Tuning a minibinder against an aconitase X swivel domain

The target is an aconitase X swivel domain-containing protein from Phyllobacteriaceae.

Target sequence: MTPSDVRTTGVDVLVPGQCCGKPMQIEPLSFWGGFDSSDGRVIDRFHPAHTISLTGHILFMAHARGSSSGASVLAEAIRLRTAPAAFCLLQRDAIIAIGAMVAQRLYALPCPVLVFRDADRWSDLATQNRLRIDATPDGVDIEA

Starting binder, 71 residues: MSKKERLERLERDLREILALFEEGGEFNDDVEEIAYFMLRAARRHIYSGPSFKEYLKDYRRFYKAMRRRRR

A model of the two together, with the target as the first chain:
């Protein structure tokens, strides 16, 4: 079985785009109040990733938390180039999807947003040293 | 691309995302409110230039007003 075979099943593309980066798995985070768009760091003092920079990482997070204001925080972070390079989610998440898509349309800066139906594959990809994502409306190619 | 064309493309793309959430049974008032707030913010950004950080204050007032009207 090749990577392309696995990729064609069980991954939905909410926001297309291309990126490369180191995967990082975190607990669900609220971008409103928990993330600082100016420096790309987690500022929620009670989150296990407090003070960690998410900038440029391919972020593995089951879903976002918090208010819809997180979409505008994410869009601002993409504009400032402090955001994660991509989102790999386990649930469809309107905050992340809408924020990333709006930033893509306004600024032409990619931030693909993917939803995995297979949690084991999601967990396995989160442990790799580097991933390359090429997501189109028709499907996604992920290489470790 | 003209400012009007940029907004029309953005609105179309937002409707496509909303359709994905509706199709998956995940559609609700909050998803629609996020989409239309972001469209309003993008319109003001395209025509007036303020950043999304500036819109956070406006979003909080807008969201509170919408919730009061629905109660």
């Amino acid at each position: 079985m090749t990577p392309s075979d696995v990729r064609t099943t069980g991954v939905d593309v909410l926001v297309p785009g291309q990126c490369c980066g180191k995967p990082m798995q975190i607990e669900p985070l609220s971008f409103w109040g928990g993330f600082d768009s100016s420096d790309g760091r987690v500022i929620d003092r009670f989150h296990p990733a407090h003070t960690i920079s998410l900038t440029g990482h391919i972020l593995f997070m089951a879903h976002a938390r918090g208010s819809s204001s997180g979409a505008s925080v994410l869009a601002e972070a993409i504009r400032l180039r402090t955001a994660p390079a991509a989102f790999c989610l386990l649930q469809r998440d309107a905050i992340i999807a809408i924020g990333a898509m709006v930033a893509q349309r306004l600024y032409a800066l990619p931030c693909p947003v993917l939803v995995f139906r297979d949690a084991d594959r999601w967990s396995d990809l989160a442990t790799q040293n580097r991933l390359r994502i090429d997501a189109t409306p028709d499907g996604v190619d992920i290489e470790a | 691309m003209s400012k009007k064309e940029r907004l029309e493309r953005l609105e179309r793309d937002l409707r496509e995302i909303l359709a994905l959430f509706e199709e998956g049974g995940e559609f609700n008032d909050d998803v629609e409110e996020i989409a239309y707030f972001m469209l309003r913010a993008a319109r003001r950004h395209i025509y007036s230039g303020p950043s999304f950080k500036e819109y956070l204050k406006d979003y909080r007032r807008f969201y509170k007003a919408m919730r009061r009207r629905r109660r």

All structures and outcomes here come from computer predictions and may not match what real proteins would do.

The first variant, I34A, had a favorable predicted effect on binding and became the working design. In the binder's second helix, I34 had rested against the target's S68, I95 and I98, while alanine kept only S68. Elsewhere, the binder's E26 gained a salt bridge to target R92, and its L10 traded target M101 for L106. The smaller side chain may have let the binder settle differently.

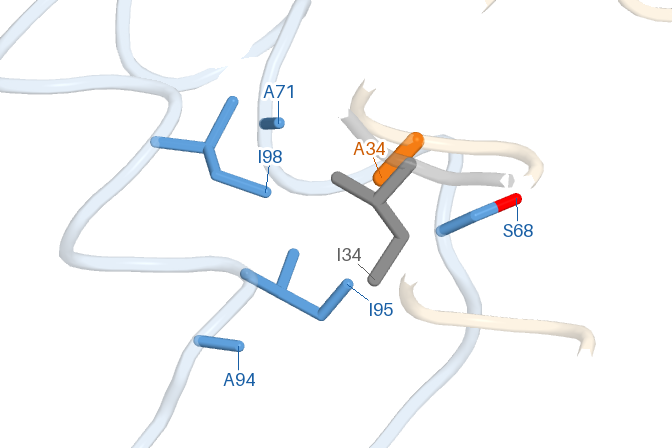
I34A beside target S68, I95 and I98, with the old side chain in gray, the new one in orange and target residues in blue. The close-ups each come from a single predicted structure, whose polar contacts are dashed; the text counts only contacts that most of the models share.

M38N yielded a binder predicted to grip the target far less firmly than the working design. One turn further along the second helix, M38 had lain against the target's A71, S72, I98 and V102. Asparagine hydrogen-bonded to S72 but no longer reached V102. This mostly greasy patch seems to suit a long, flexible, nonpolar side chain better than a short amide.

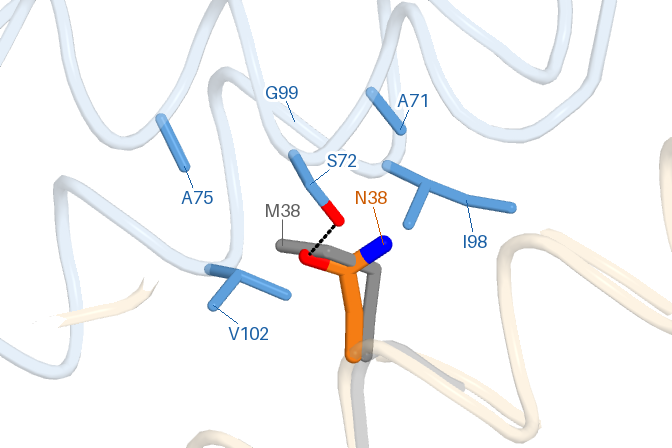
M38N among target A71, S72, I98 and V102.

Together, D30E, F52Y and Y59D had essentially no effect on modelled binding and were not kept. In the second helix, the longer E30 reached target S67 and hydrogen-bonded to the backbone of S68. In the third, position 52 lost its hold on target A75, V102, L106 and Y107, and position 59 left S68 and S69. Either gains offset losses or those third-helix contacts were worth little.

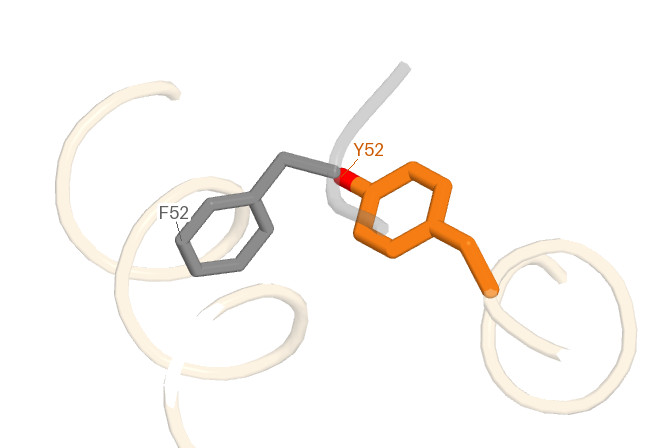
F52Y, with the old binder laid onto the new pose and no target residue near enough to draw.

For the variant with R9A, M38Q and F52D, predicted affinity declined. Alanine in the first helix ended a close approach between the binder's R9 and the like-charged target R105, while aspartate gave up the nonpolar contacts of F52. Q38 kept methionine's neighbors and hydrogen-bonded to target S72. Placing a polar group there may have been costly, but the replacements cannot be separated.

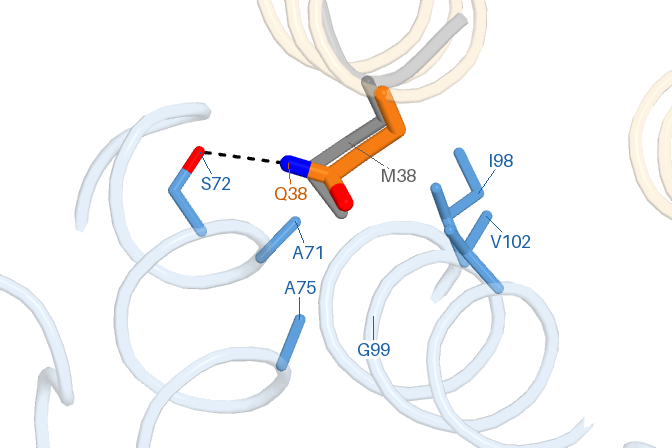
M38Q among target A71, S72, I98 and V102.

With L14F, E26R and R60E, the binder likely ranked below the working design. In the first helix, F14 added target V102 to leucine's contacts with I98 and M101, and in the third, E60 still touched target W32. Reversing the charge at loop position 26 removed the salt bridge to target R92, and the binder's R6 lost its hydrogen bond to the backbone of target L106. Either loss could have contributed.

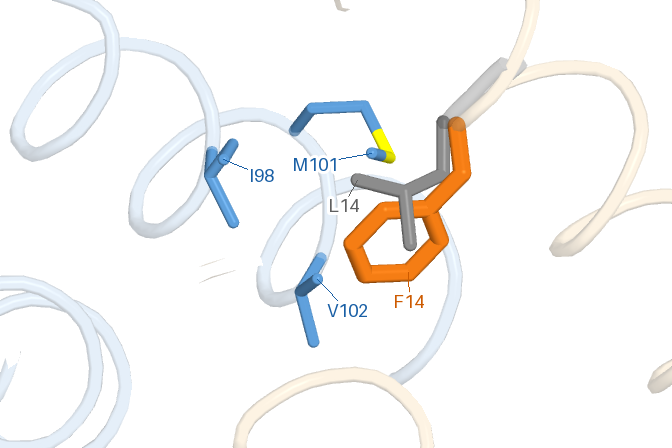
Binder L14F next to target I98, M101 and V102.

The predicted effect of L18V, F37L and Y59W was unfavorable. The binder's L18 had only grazed target I98 and its F37 had leaned on S72, and neither smaller replacement made steady contact. Tryptophan moved position 59's hydrogen bond from target S68 to S69. These modest shifts did not point to a clear cause.

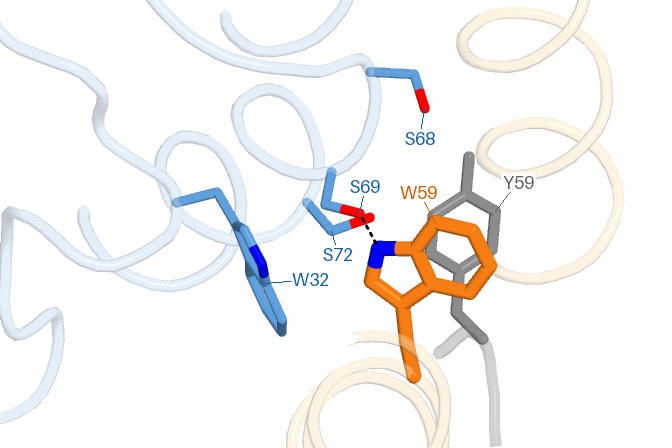
Y59W near target W32, S68, S69 and S72.

A35Y, A42E and Y59D yielded a binder expected to hold the target much less firmly. No reliable bound arrangement emerged, so the new contacts were unknown. Y59D had been tolerated in an earlier combination, which cast suspicion on the second-helix alanines. Tyrosine may have been too bulky near target I98, or glutamate too large and charged against the hydrophobic target L106.

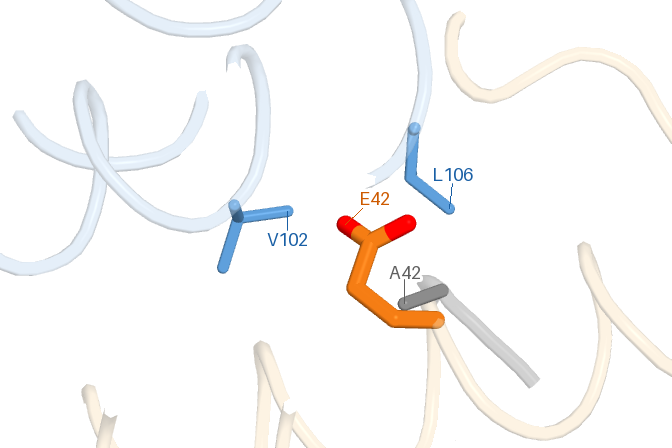
A42E beside target V102 and L106.

K53R, R60L and Y63H, all in the third helix, weakened modelled binding. R53 touched target E76 and formed a backbone hydrogen bond with it, where lysine had hardly made contact. L60 stayed on target W32, and position 63 remained off the interface. The binder's L10 slipped from target L106 to M101, but the contacts offered no clear explanation.

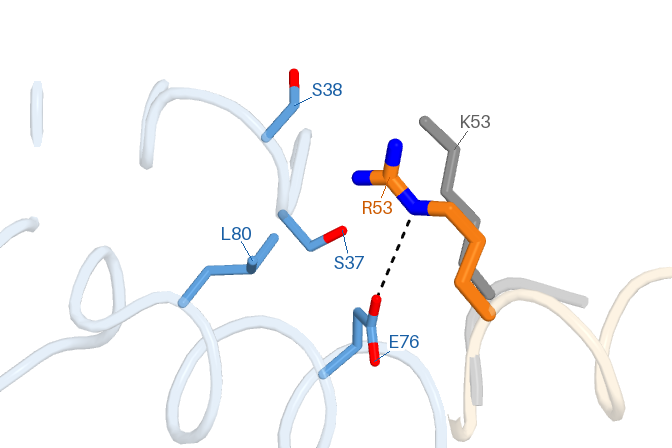
K53R near target S37, S38, E76 and L80.

For L20D, G24L and M38V, predicted affinity fell sharply. Late in the first helix, D20 largely let go of target R92, while L24 came to rest on it. V38 kept target A71, I98 and V102 but lost S72. Valine is short, branched and a poor helix former, so being nonpolar may not be enough at 38, although the other replacements could share the blame.

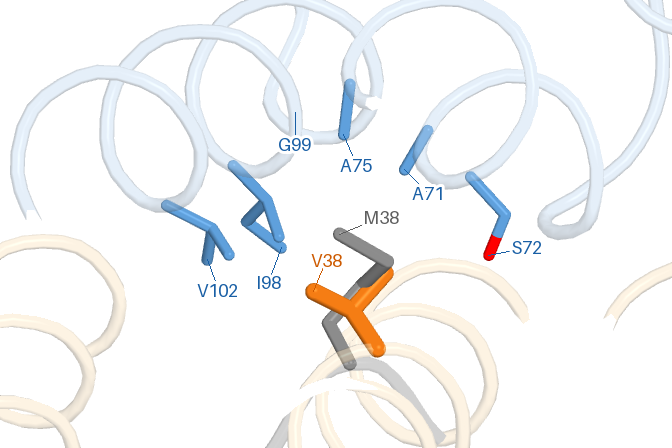
M38V among target A71, S72, I98 and V102.

With F37Q alone, the binder likely ranked alongside the working design, which stayed unchanged. Glutamine dropped the ring's contact with target S72, and the binder's F52 and L56 also lost some contact with the target. The aromatic ring at this second-helix position appeared dispensable.

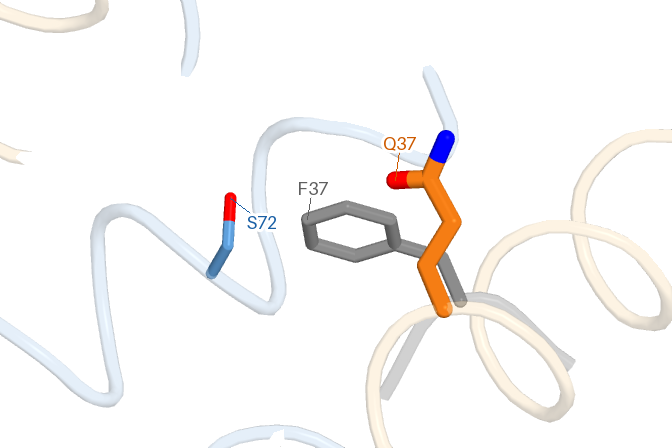
F37Q beside target S72.

The computed effect of I46L, S51E and Y59D on binding was unfavorable. Late in the second helix, leucine touched target L106 just as isoleucine had. E51, in the following loop, lost serine's faint contact with target E76 and R79, and D59 again left S68 and S69. The binder's L10 and F52 both came off target L106, which may have mattered.

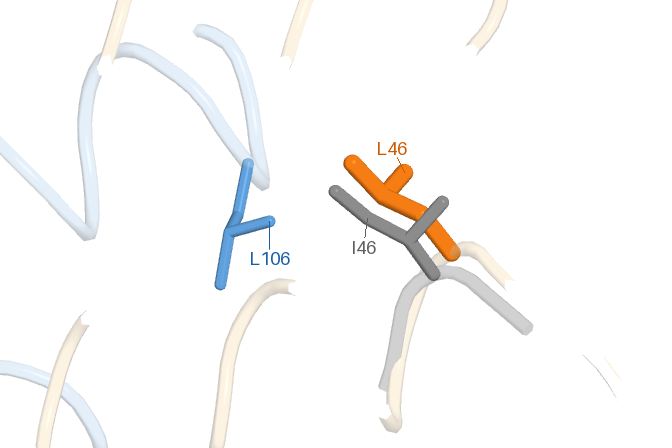
I46L beside target L106.

F37H, M38N and L56F yielded a binder predicted to grip less firmly. H37 left target S72, and N38 again hydrogen-bonded to that serine while missing V102. In the third helix, F56 added target S72 and V73 to the existing contact with W32. The decline was smaller than with M38N alone, so the accompanying replacements may have partly compensated.

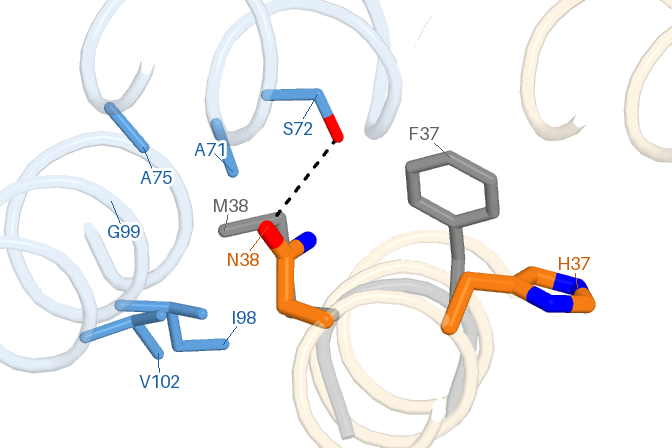
M38N and F37H, shown with target A71, S72, I98 and V102.

L10I, F37Q and H45T improved predicted binding, and this variant became the working design. In the first helix, I10 kept target R105 and L106 but released V102, while the binder's L14 picked up V102 and its I17 reached I98. In the second, T45 kept target L106 without histidine's contact to Y107, and Q37 was again clear of the target. Since F37Q had been neutral alone, the gain plausibly involved position 10, position 45 or both.

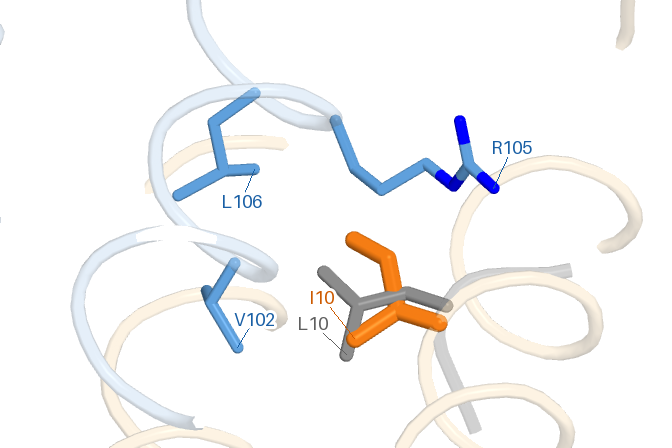
L10I next to target V102, R105 and L106.

For L20E, A35V and R40Q, modelled affinity declined. The binder's L20 had lain against target R92 and formed a backbone hydrogen bond with it, whereas glutamate only brushed R92 and the target's L14. V35 remained marginal to target I98, and position 40 stayed off the interface. Neither acid tried at 20 formed a salt bridge, suggesting that this position does better by covering arginine's nonpolar stem.

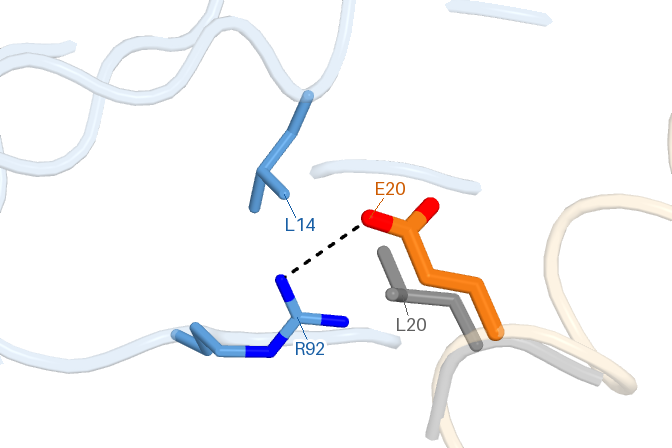
L20E near the target's L14 and R92.

With I10L, D30E and A42N, the binder likely ranked far below the working design, and its placement was too uncertain to read contacts. Leucine at 10 and glutamate at 30 had both appeared in variants that docked. That made A42N the main suspect, presumably because, like A42E, it put a larger polar group against target L106.

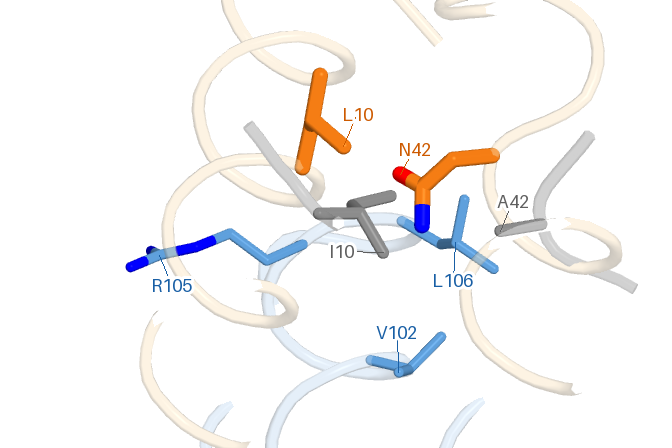
I10L and A42N with target V102, R105 and L106, the variant laid onto the earlier design's pose.

The predicted effect of I17L, D30E and A41L was favorable, and all three were carried into the working design. In the first helix, L17 kept target A97 and I98 but released M101. E30 touched target S67 and hydrogen-bonded to both the side chain and backbone of S68, which the shorter aspartate had only skimmed. In the second helix, L41 reached target L106, where alanine had made no steady contact. Both additions were chemically sensible, though neither was tested alone.

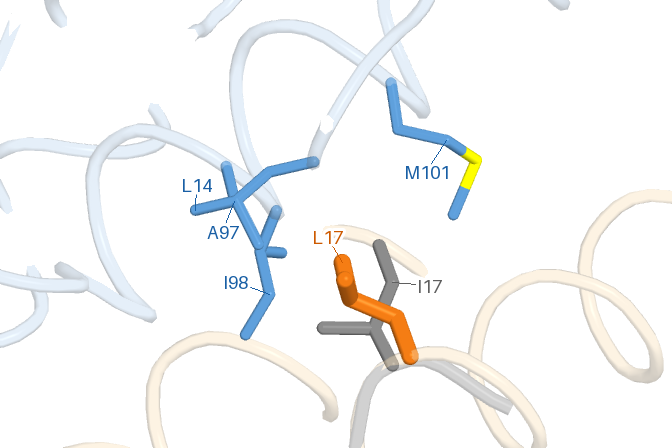
I17L near the target's L14, A97, I98 and M101.

R9H, L14N and L17N yielded a binder expected to grip far more weakly, with no dependable docked structure. The binder's R9 had touched target R105, and its two leucines had together covered A97, I98, M101 and V102. Asparagines probably stripped the first helix of the hydrophobic face that matched this surface.

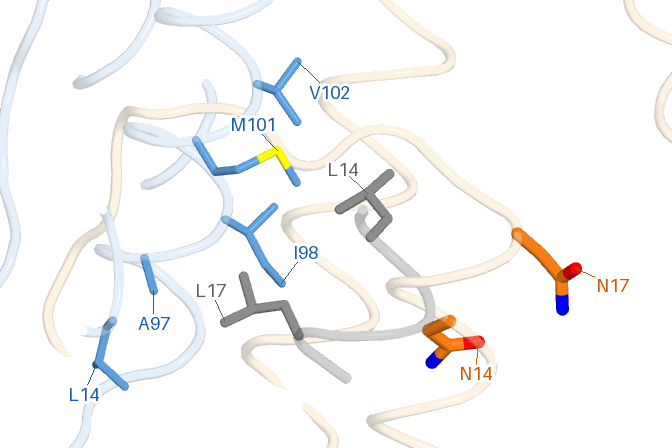
Binder L14N and L17N with target A97, I98, M101 and V102, the variant laid onto the earlier design's pose.

R6I, M38N and E54P greatly weakened predicted binding. Early in the first helix, isoleucine could not reproduce arginine's hydrogen bond to the backbone of target L106. N38 touched target A71, I98 and V102 but not S72, and the binder's L41 came off L106. P54 made no steady target contact, though proline may have disturbed the third helix. M38N had already been very costly by itself.

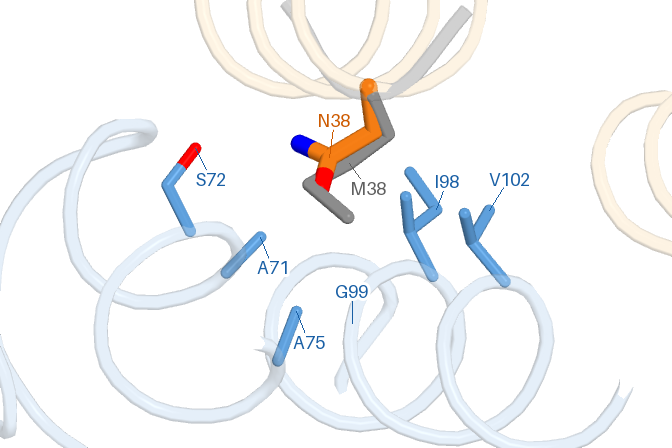
M38N, shown with target A71, S72, I98 and V102.

For R71Q, predicted affinity held steady, and the replacement was not kept. This is the binder's terminal residue, and neither side chain made lasting contact with the target.

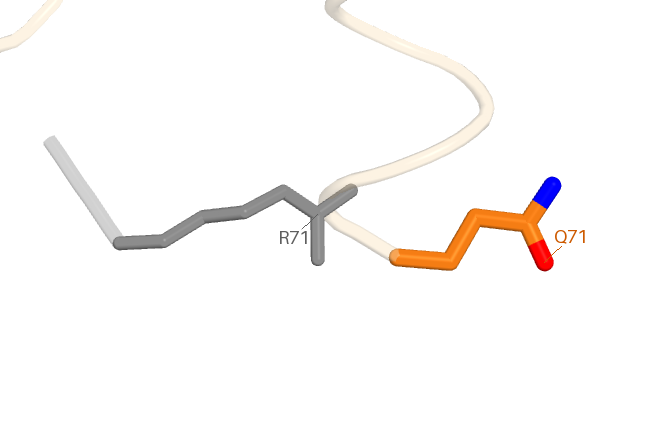
R71Q, with the old binder laid onto the new pose and no target residue within drawing range.

The best design overall carried L10I, I17L, D30E, I34A, F37Q, A41L and H45T. It was predicted to bind far better than the starting binder, with a confidently modelled interface.

Final sequence: MSKKERLERIERDLRELLALFEEGGEFNDEVEEAAYQMLRLARRTIYSGPSFKEYLKDYRRFYKAMRRRRR

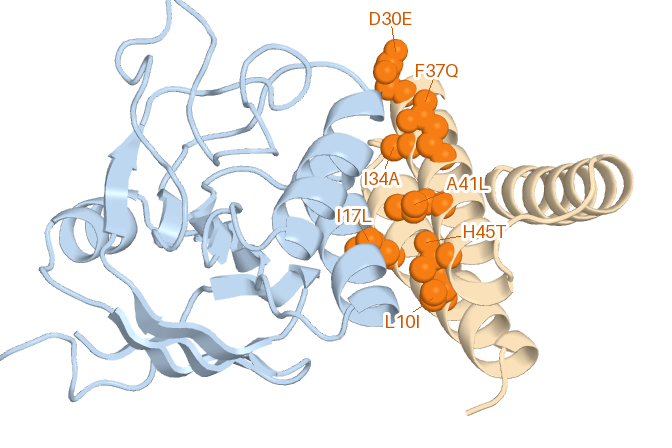
The final complex, with the target in pale blue, the binder in pale orange and side chains changed from the start as orange spheres.

For this target, the predictions favor two binder helices with nonpolar faces laid along the target's A94 to L106 stretch. From the first helix, I10, L14, L17 and L18 covered that surface, with L20 and F21 at the R92 end. From the second, V31 met target A94, while L41, A42, T45 and I46 gathered around L106. The best-supported choices were a small alanine at 34 and a long, nonpolar methionine at 38. The third helix made no steady contacts in the final model, and the ring at 37 was expendable.

Around that core, the predictions favor polar partners: binder R6 for the backbone of target L106, D13 for R105, E26 for R92 and E30 for S68. They argue against amides or valine at binder position 38, larger polar residues at 42, asparagines at 14 and 17, acids at 20 and a positive charge at 26. Apart from M38N, those warnings rest on combined replacements and are less certain.